The starting design is a 78-residue minibinder against a DUF4178 domain-containing protein from Bacteroidota.

Target sequence: MNTKHSSKIITKLNRDTKEGTIKWEVNRNKPSSLSGSEVLTDNVYTCKVLDKQFRLFKYQSKFYYDEGVYEWTDNFRLEFVDGWGNSEWAFPDNIAIYDLYETVRFKTSNIESFIDKF

Starting binder: VEVLRFPLRPPSGSTDIIEVARRYERALLEEAVELLGLEDAEAEVEVDELSDDVASLDFYFEDGRSVRVIVRARPQPR

Computed backbone of the complex, before any changes:
């Protein structure tokens, strides 16, 4: 899948989420695609669109600047998931994944409801 | 076999991902040792290029366990 295709999918997921035509489910199950150095830090979101399931989550890993010099950094992953919960294919890094994550987090929280009443 | 993944900044002026991986070898061994809950363990290491900016370091420990560490060169964290 090339950059154009992946960006289109991410952008469409974001629009559909904002419009309420995609519903995301929330869980805390550690994605099997996380390596031993990658730490789940927040909710895991899943949705089904057509016959494909997506998984979206935030994780942290060490970024090394030099031998023994690192910092923990935030990362975001969007992936296709099979019926057993295994990653079928991970989207390449894209700032649009972060935007999608923030949209999904907002839509799955009580914050929007609070704002509408405030 | 356990897998670890780390992004890292290549040393200034280096374009050889193998050279980059070997520069981080000791730190990456320490990560593998920590993952396995070992102390002061020694390992044989095999370093391979997977692409222009990705390498693997396979650490083989005396107890028969191994850890694959995948590194990706990036200019900045995000």
């Amino acid at each position: 899948m090339n950059t154009k295709h992946s960006s289109k999918i991410i952008t469409k997921l974001n629009r559909d989420t904002k419009e309420g035509t995609i519903k995301w489910e929330v869980n805390r199950n550690k994605p099997s695609s996380l390596s031993g150095s990658e730490v789940l830090t927040d909710n895991v979101y899943t949705c089904k669109v057509l016959d494909k399931q997506f998984r979206l989550f935030k994780y942290q890993s060490k970024f090394y600047y030099d031998e023994g010099v690192y910092e923990w950094t935030d990362n975001f992953r969007l992936e296709f998931v099979d019926g057993w919960g295994n990653s079928e294919w991970a989207f390449p890094d894209n700032i649009a994944i972060y935007d999608l994550y923030e949209t999904v987090r907002f839509k799955t929280s009580n914050i929007e409801s609070f704002i509408d009443k405030f | 076999v356990e897998v670890l993944r780390f992004p890292l900044r290549p040393p200034s002026g280096s374009t050889d991902i193998i050279e980059v991986a070997r520069r981080y070898e000791r730190a990456l061994l320490e990560e593998a040792v920590e993952l396995l809950g070992l102390e002061d363990a020694e390992a044989e290491v095999e370093v391979d290029e997977l692409s222009d900016d990705v390498a693997s370091l396979d650490f083989y420990f005396e107890d028969g366990r191994s850890v694959r560490v995948i590194v990706r060169a990036r200019p900045q964290p995000r």

The binder's first strand lies along the target, with Val3 and Arg5 hydrogen bonding to the target's Ser35–Ser37 loop, and Pro7 and Arg9 pairing with the backbone of target Tyr64. Phe6, Leu8 and the first helix gather around that tyrosine, while the tail rests on target Phe63, Tyr65 and Thr73.

All structures and outcomes here are computed from predicted interfaces, not measured. Each variant is made from the template, meaning the best design so far. Residues belong to the binder unless marked as the target's.

## Variant 1: position 5

Arg5Lys underperforms badly in silico. In the template, this first-strand arginine lies against target Ser35 and hydrogen bonds through its backbone to target Ser35 and Ser37. Lysine keeps the charge and could make the same backbone bonds, yet the binder can no longer be placed reliably. The contacts don't explain why.

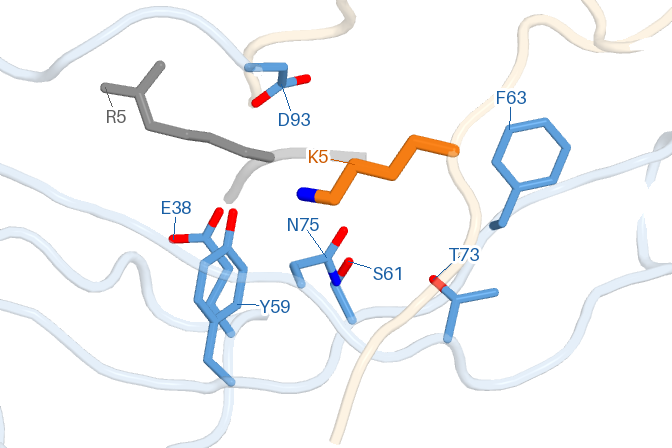
Arg5Lys laid onto the template's pose near target Glu38, Phe63 and Asp93, with the old side chain gray, the new one orange and target residues blue. Each close-up shows one of several predicted models, with close polar atoms joined by dashes; the description keeps to bonds found in a majority of the models.

## Variant 2: position 78

With Arg78Lys, the modelled interface deteriorates sharply. The terminal arginine only grazes target Asp74, so it is unclear why such a conservative mutation leaves the binder without a convincing placement.

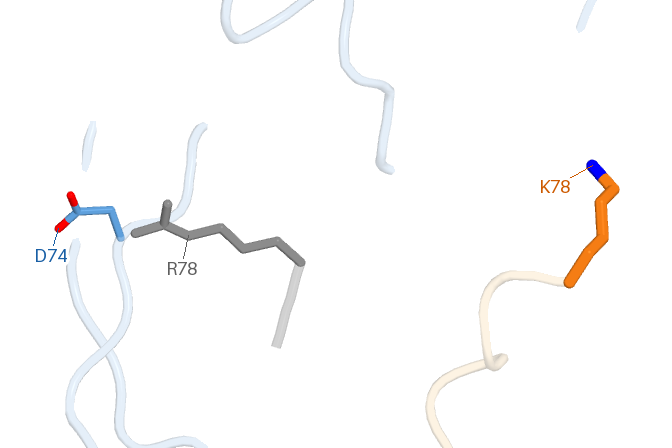
Arg78Lys laid onto the template's pose beside target Asp74.

## Variant 3: positions 3, 4, 27 and 77

Val3Ala + Leu4Lys + Ala27Met + Pro77Ala falls far below the template in silico. Val3 and Leu4 normally hold the strand against the target's Gly36 loop, Ala27 in the helix meets target Tyr64, and Pro77 seats the tail. Disturbing all these areas may be too much, but with no dependable model of the complex, no single mutation can be blamed.

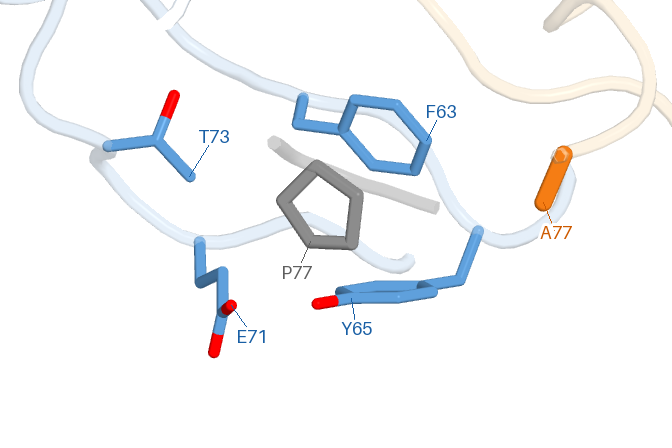
Pro77Ala laid onto the template's pose near target Phe63, Tyr65 and Thr73.

## Variant 4: position 8

Leu8Met makes the modelled interface much worse. Leucine sits on the first strand against target Tyr64, and with methionine the docking becomes uncertain. A flexible, unbranched chain may support this spot less well, though that is only an inference.

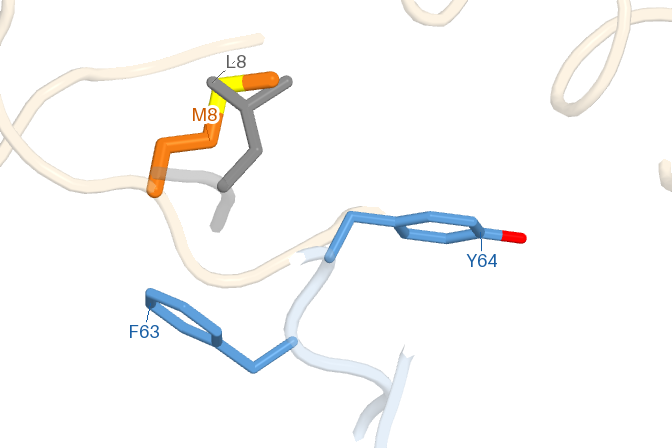
Leu8Met laid onto the template's pose beside target Phe63 and Tyr64.

## Variant 5: positions 7, 8, 9 and 78

Pro7Trp + Leu8Glu + Arg9Ala + Arg78His underperforms by a wide margin in silico. Positions 7 to 9 run along the target's Lys62–Tyr65 stretch, and no trustworthy arrangement emerges once they are replaced. Added bulk, a charge beside an aromatic ring and the loss of arginine's packing could each contribute.

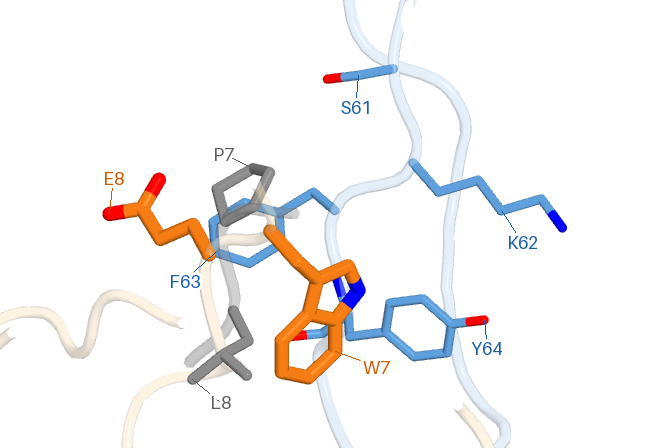
Pro7Trp and Leu8Glu laid onto the template's pose along target Ser61 to Tyr64.

## Variant 6: position 7

Pro7Gly outperforms the starting design in silico and becomes the template. Glycine gives up proline's packing against target Lys62 and Phe63 but keeps the backbone hydrogen bond to target Tyr64. Glu31 now presses on that tyrosine, Leu8 eases off it, and Ala27 loses its bond to target Glu67. Proline restricts the backbone and suits strands poorly, so removing it may let this strand settle better against the target's.

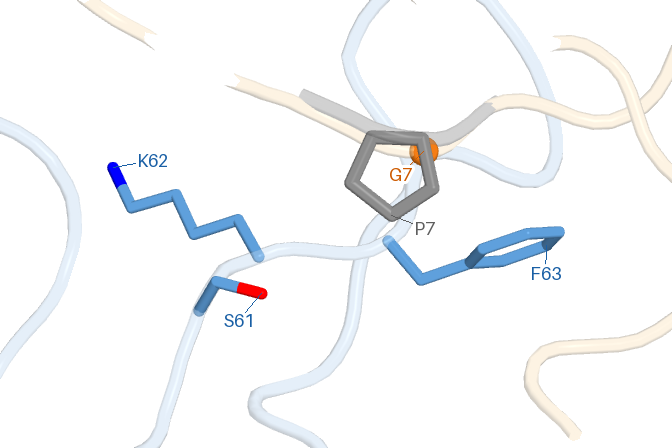
Pro7Gly beside target Ser61, Lys62 and Phe63.

## Variant 7: positions 6, 9, 26 and 27

The modelled interface deteriorates severely with Phe6Tyr + Arg9Pro + Arg26Lys + Ala27Leu. Tyr6 and Leu27 keep their predecessors' partners, while Lys26 loses the contact with target Glu67. Pro9 still touches target Phe63 and Tyr65, but the backbone bond to target Tyr64 is gone, as expected for a residue with no amide hydrogen. That is a plausible cause, though it is not isolated here.

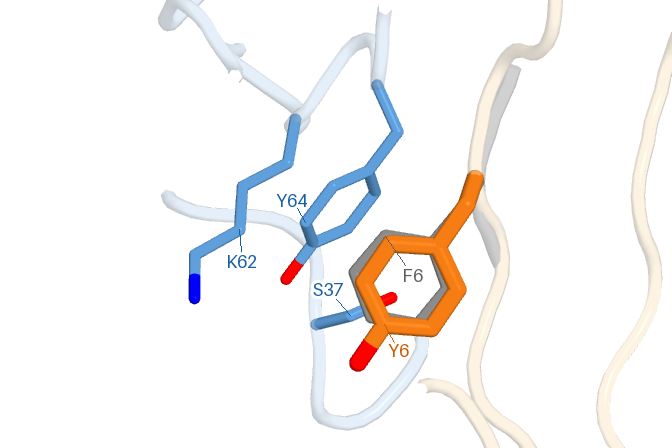
Phe6Tyr among target Ser37, Lys62 and Tyr64.

## Variant 8: positions 6, 8, 9 and 74

Phe6Leu + Leu8Phe + Arg9His + Arg74Lys greatly underperforms in silico. In the template, Phe6 contacts target Ser37, Lys62 and Tyr64, while Arg9 and Arg74 lean on target Phe63. Smaller side chains may cover these surfaces less well, but the variant's placement is too uncertain to tell.

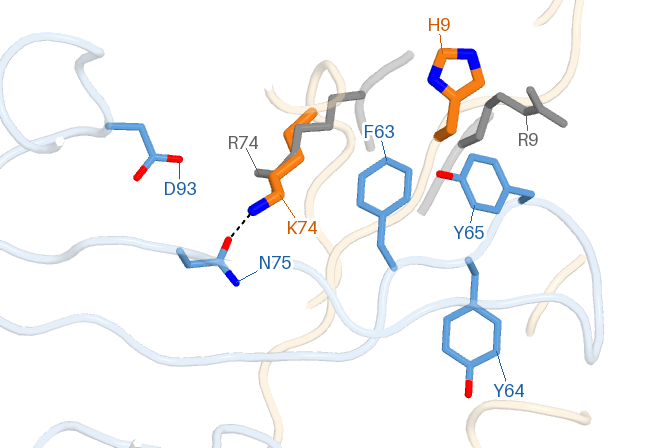
Arg9His and Arg74Lys near target Phe63, Tyr65 and Asp93.

## Variant 9: position 77

Pro77Ile underperforms the template in silico. The tail's proline nestles against target Phe63, Tyr65 and Thr73, whereas isoleucine makes no lasting contact. Hydrophobicity alone seems insufficient. Proline's ring stacks well on aromatic faces, and its rigidity may keep the tail in position.

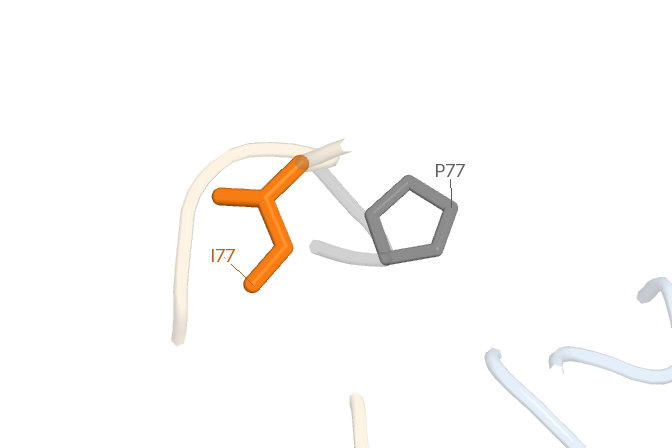
Pro77Ile with the old binder laid onto the new pose and no target residue close enough to draw.

## Variant 10: position 6

With Phe6Ile, the modelled interface deteriorates. Isoleucine still touches target Tyr64 but no longer reaches target Ser37 or Lys62, suggesting that it is too short to bridge the target's loop and strand. Arg5 gains a salt bridge to target Glu38, but also approaches the like charge of target Arg77.

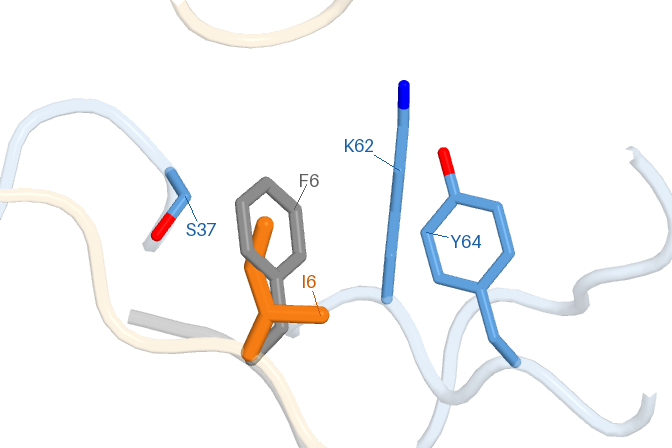
Phe6Ile among target Ser37, Lys62 and Tyr64.

## Variant 11: position 6

Phe6His brings a large drop in silico. Histidine keeps target Lys62 and Tyr64 as partners but loses target Ser37. The surroundings shift too: Leu28 replaces Ala27 and Glu31 in packing against target Tyr64, and Gln76 replaces Pro77 against target Tyr65. A smaller, more polar ring appears to be a poor substitute for phenylalanine.

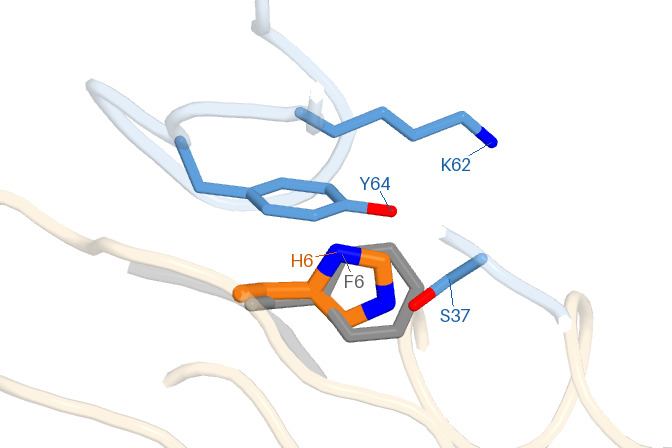
Phe6His beside target Ser37, Lys62 and Tyr64.

## Variant 12: position 76

Gln76Ser leaves the modelled interface essentially unchanged, and the template stays. Either side chain only brushes target Phe63, consistent with a tail position that contributes little.

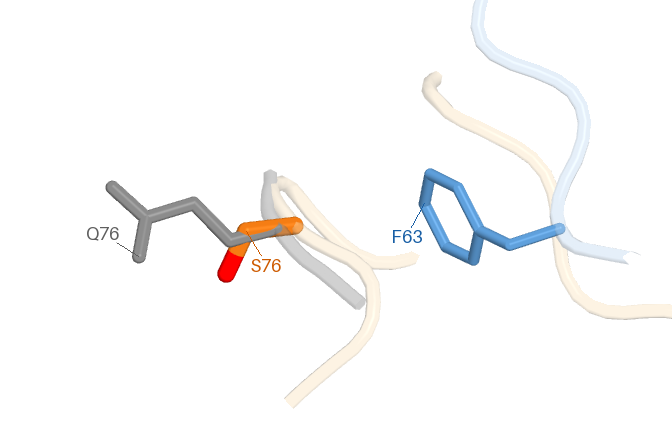
Gln76Ser near target Phe63.

## Variant 13: positions 3, 6, 9 and 31

Val3Glu + Phe6Ile + Arg9Lys + Glu31Asp underperforms in silico. Lys9 preserves arginine's contacts, and Glu3 keeps the backbone bond to target Gly36 while losing the packing against target Ser35. The shorter Asp31 retains the salt bridge to target Lys62 and the hydrogen bond to target Tyr64, but stops packing against that ring. Ile6 again reaches only target Tyr64 and, being unfavorable alone, probably accounts for some of the loss.

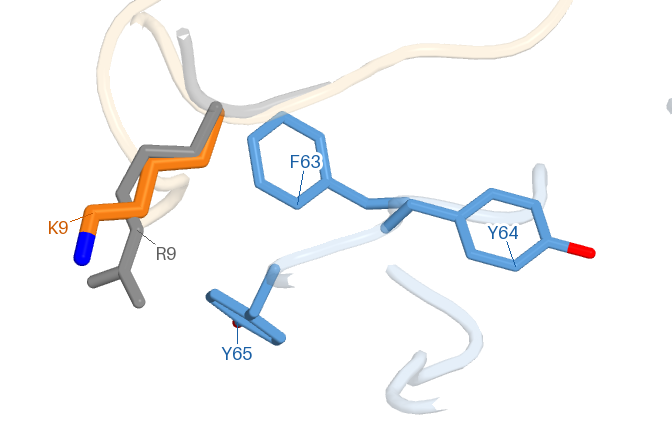
Arg9Lys alongside target Phe63, Tyr64 and Tyr65.

## Variant 14: positions 8, 24, 26 and 78

Leu8Phe + Tyr24Trp + Arg26Val + Arg78Phe causes a steep deterioration of the modelled interface. Phe8 gains packing against target Tyr64, and Phe78 against target Ile95. On the helix, however, Trp24 loses both packing and hydrogen bonding to target Tyr65, Val26 scarcely reaches target Glu67, and Ala27 and Glu31 stop packing against target Tyr64. The added bulk may keep the helix from seating closely.

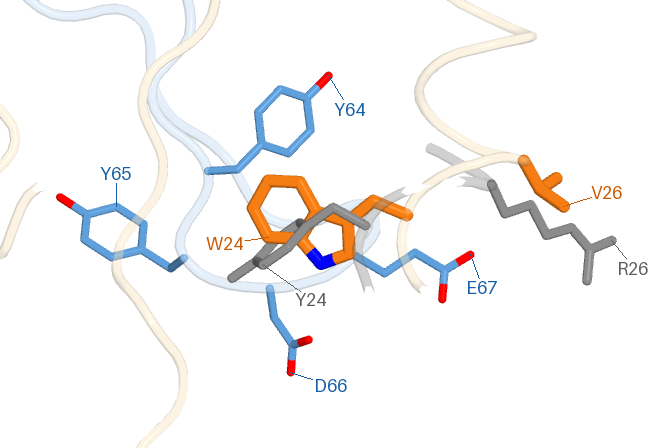
Tyr24Trp and Arg26Val beside target Tyr64 to Glu67.

## Variant 15: positions 23, 24, 26 and 77

In silico, Arg23Tyr + Tyr24Val + Arg26His + Pro77Leu underperforms heavily. No reliable complex is predicted, so only the old contacts offer clues. Valine is unlikely to span target Tyr64 to Glu67 as Tyr24 does, and the tail loses the proline that isoleucine could not replace.

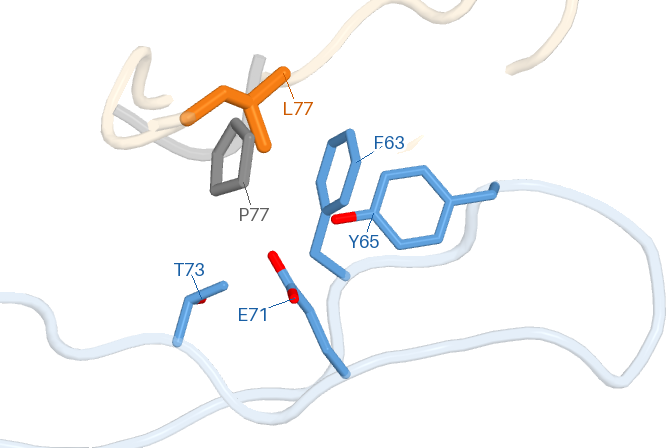
Pro77Leu near target Phe63, Tyr65 and Thr73.

## Variant 16: positions 7, 24, 35 and 76

With Gly7Asp + Tyr24Phe + Leu35Phe + Gln76Ser, the modelled interface improves, and all four mutations enter the template. Asp7 keeps the backbone bond to target Tyr64, adds backbone pairing with target Lys62 and rests against target Phe63. Phe24 covers the same stretch as tyrosine, without the hydrogen bond to target Tyr65. Further along the helix, Phe35 reaches target Gly36, where leucine had no stable contact.

Elsewhere, Leu8 returns to target Tyr64, Arg72 forms a salt bridge with target Asp93, and Arg74 leaves target Phe63. Longer strand pairing and the new loop contact are reasonable explanations, but neither is isolated. Only Gln76Ser has been tried alone, and it was neutral.

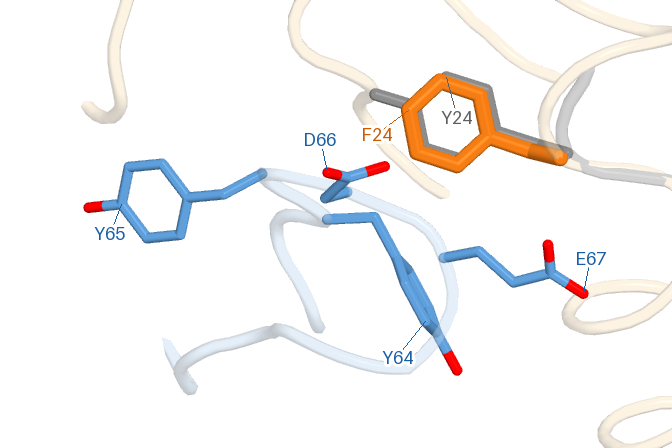
Tyr24Phe against target Tyr64, Tyr65, Asp66 and Glu67.

## Variant 17: positions 5, 9, 23 and 76

Arg5Tyr + Arg9Leu + Arg23Trp + Ser76Trp underperforms the new template in silico. Tyr5 loses the hydrogen bond to target Ser35, Leu9 no longer covers target Phe63, and Trp23 gives up the salt bridge to target Asp66. Trp76 gains contact with target Phe63, Tyr65 and Glu71, but Pro77 comes away from target Tyr65 and Thr73, so the two may compete for that surface. Removing arginines near an acidic region could also hurt.

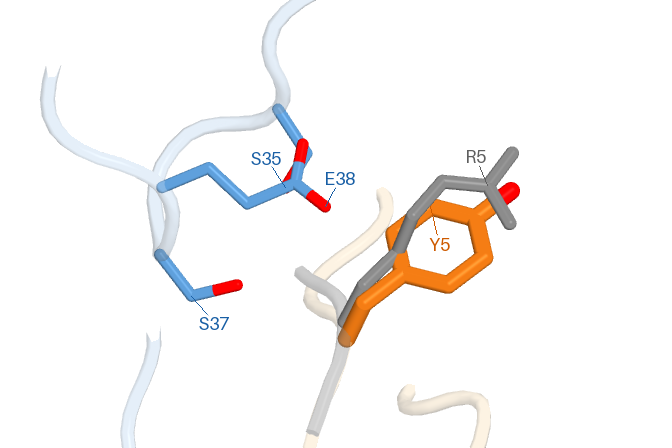
Arg5Tyr near target Ser35, Ser37 and Glu38.

## What the predictions favor

The best design is variant 16, which far outperforms the start in silico and differs from it by Pro7Asp + Tyr24Phe + Leu35Phe + Gln76Ser.

Final binder: VEVLRFDLRPPSGSTDIIEVARRFERALLEEAVEFLGLEDAEAEVEVDELSDDVASLDFYFEDGRSVRVIVRARPSPR

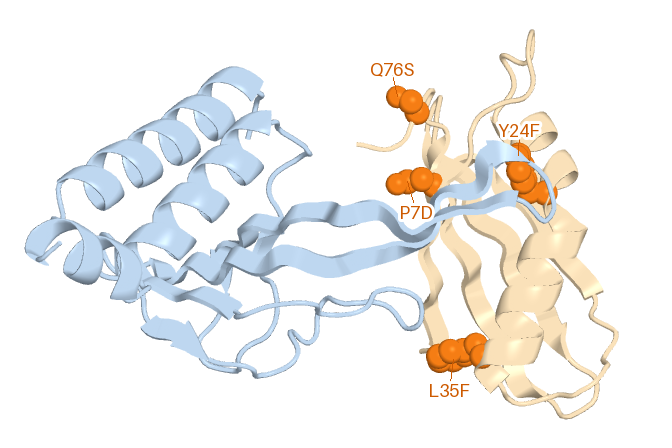
The final complex, with the target pale blue, the binder pale orange and side chains that differ from the start as orange spheres.

The predictions favor a binder strand that pairs with the backbone of target Lys62 and Tyr64 while also holding the target's Ser35–Ser37 loop. At position 7, glycine beats proline, and aspartate extends the pairing in the best combination. Position 6 does best with phenylalanine, position 8 with leucine, and position 9 with a long side chain such as arginine and a free backbone amide.

On the helix, they favor a phenyl ring at 24, a small residue at 27 and glutamate at 31, all surrounding target Tyr64, with Phe35 reaching target Gly36. Arg23 and the more distant Arg72 complement target Asp66 and Asp93. These preferences rest on contacts and combined mutations, so they are less certain. In the tail, Pro77 suits the patch formed by target Phe63, Tyr65 and Thr73.

The models disfavor isoleucine or histidine at 6, methionine at 8, isoleucine at 77 and, for unclear reasons, lysine in place of Arg5 or Arg78. Proline at 9 and extra bulk around target Tyr64 are probably also worth avoiding.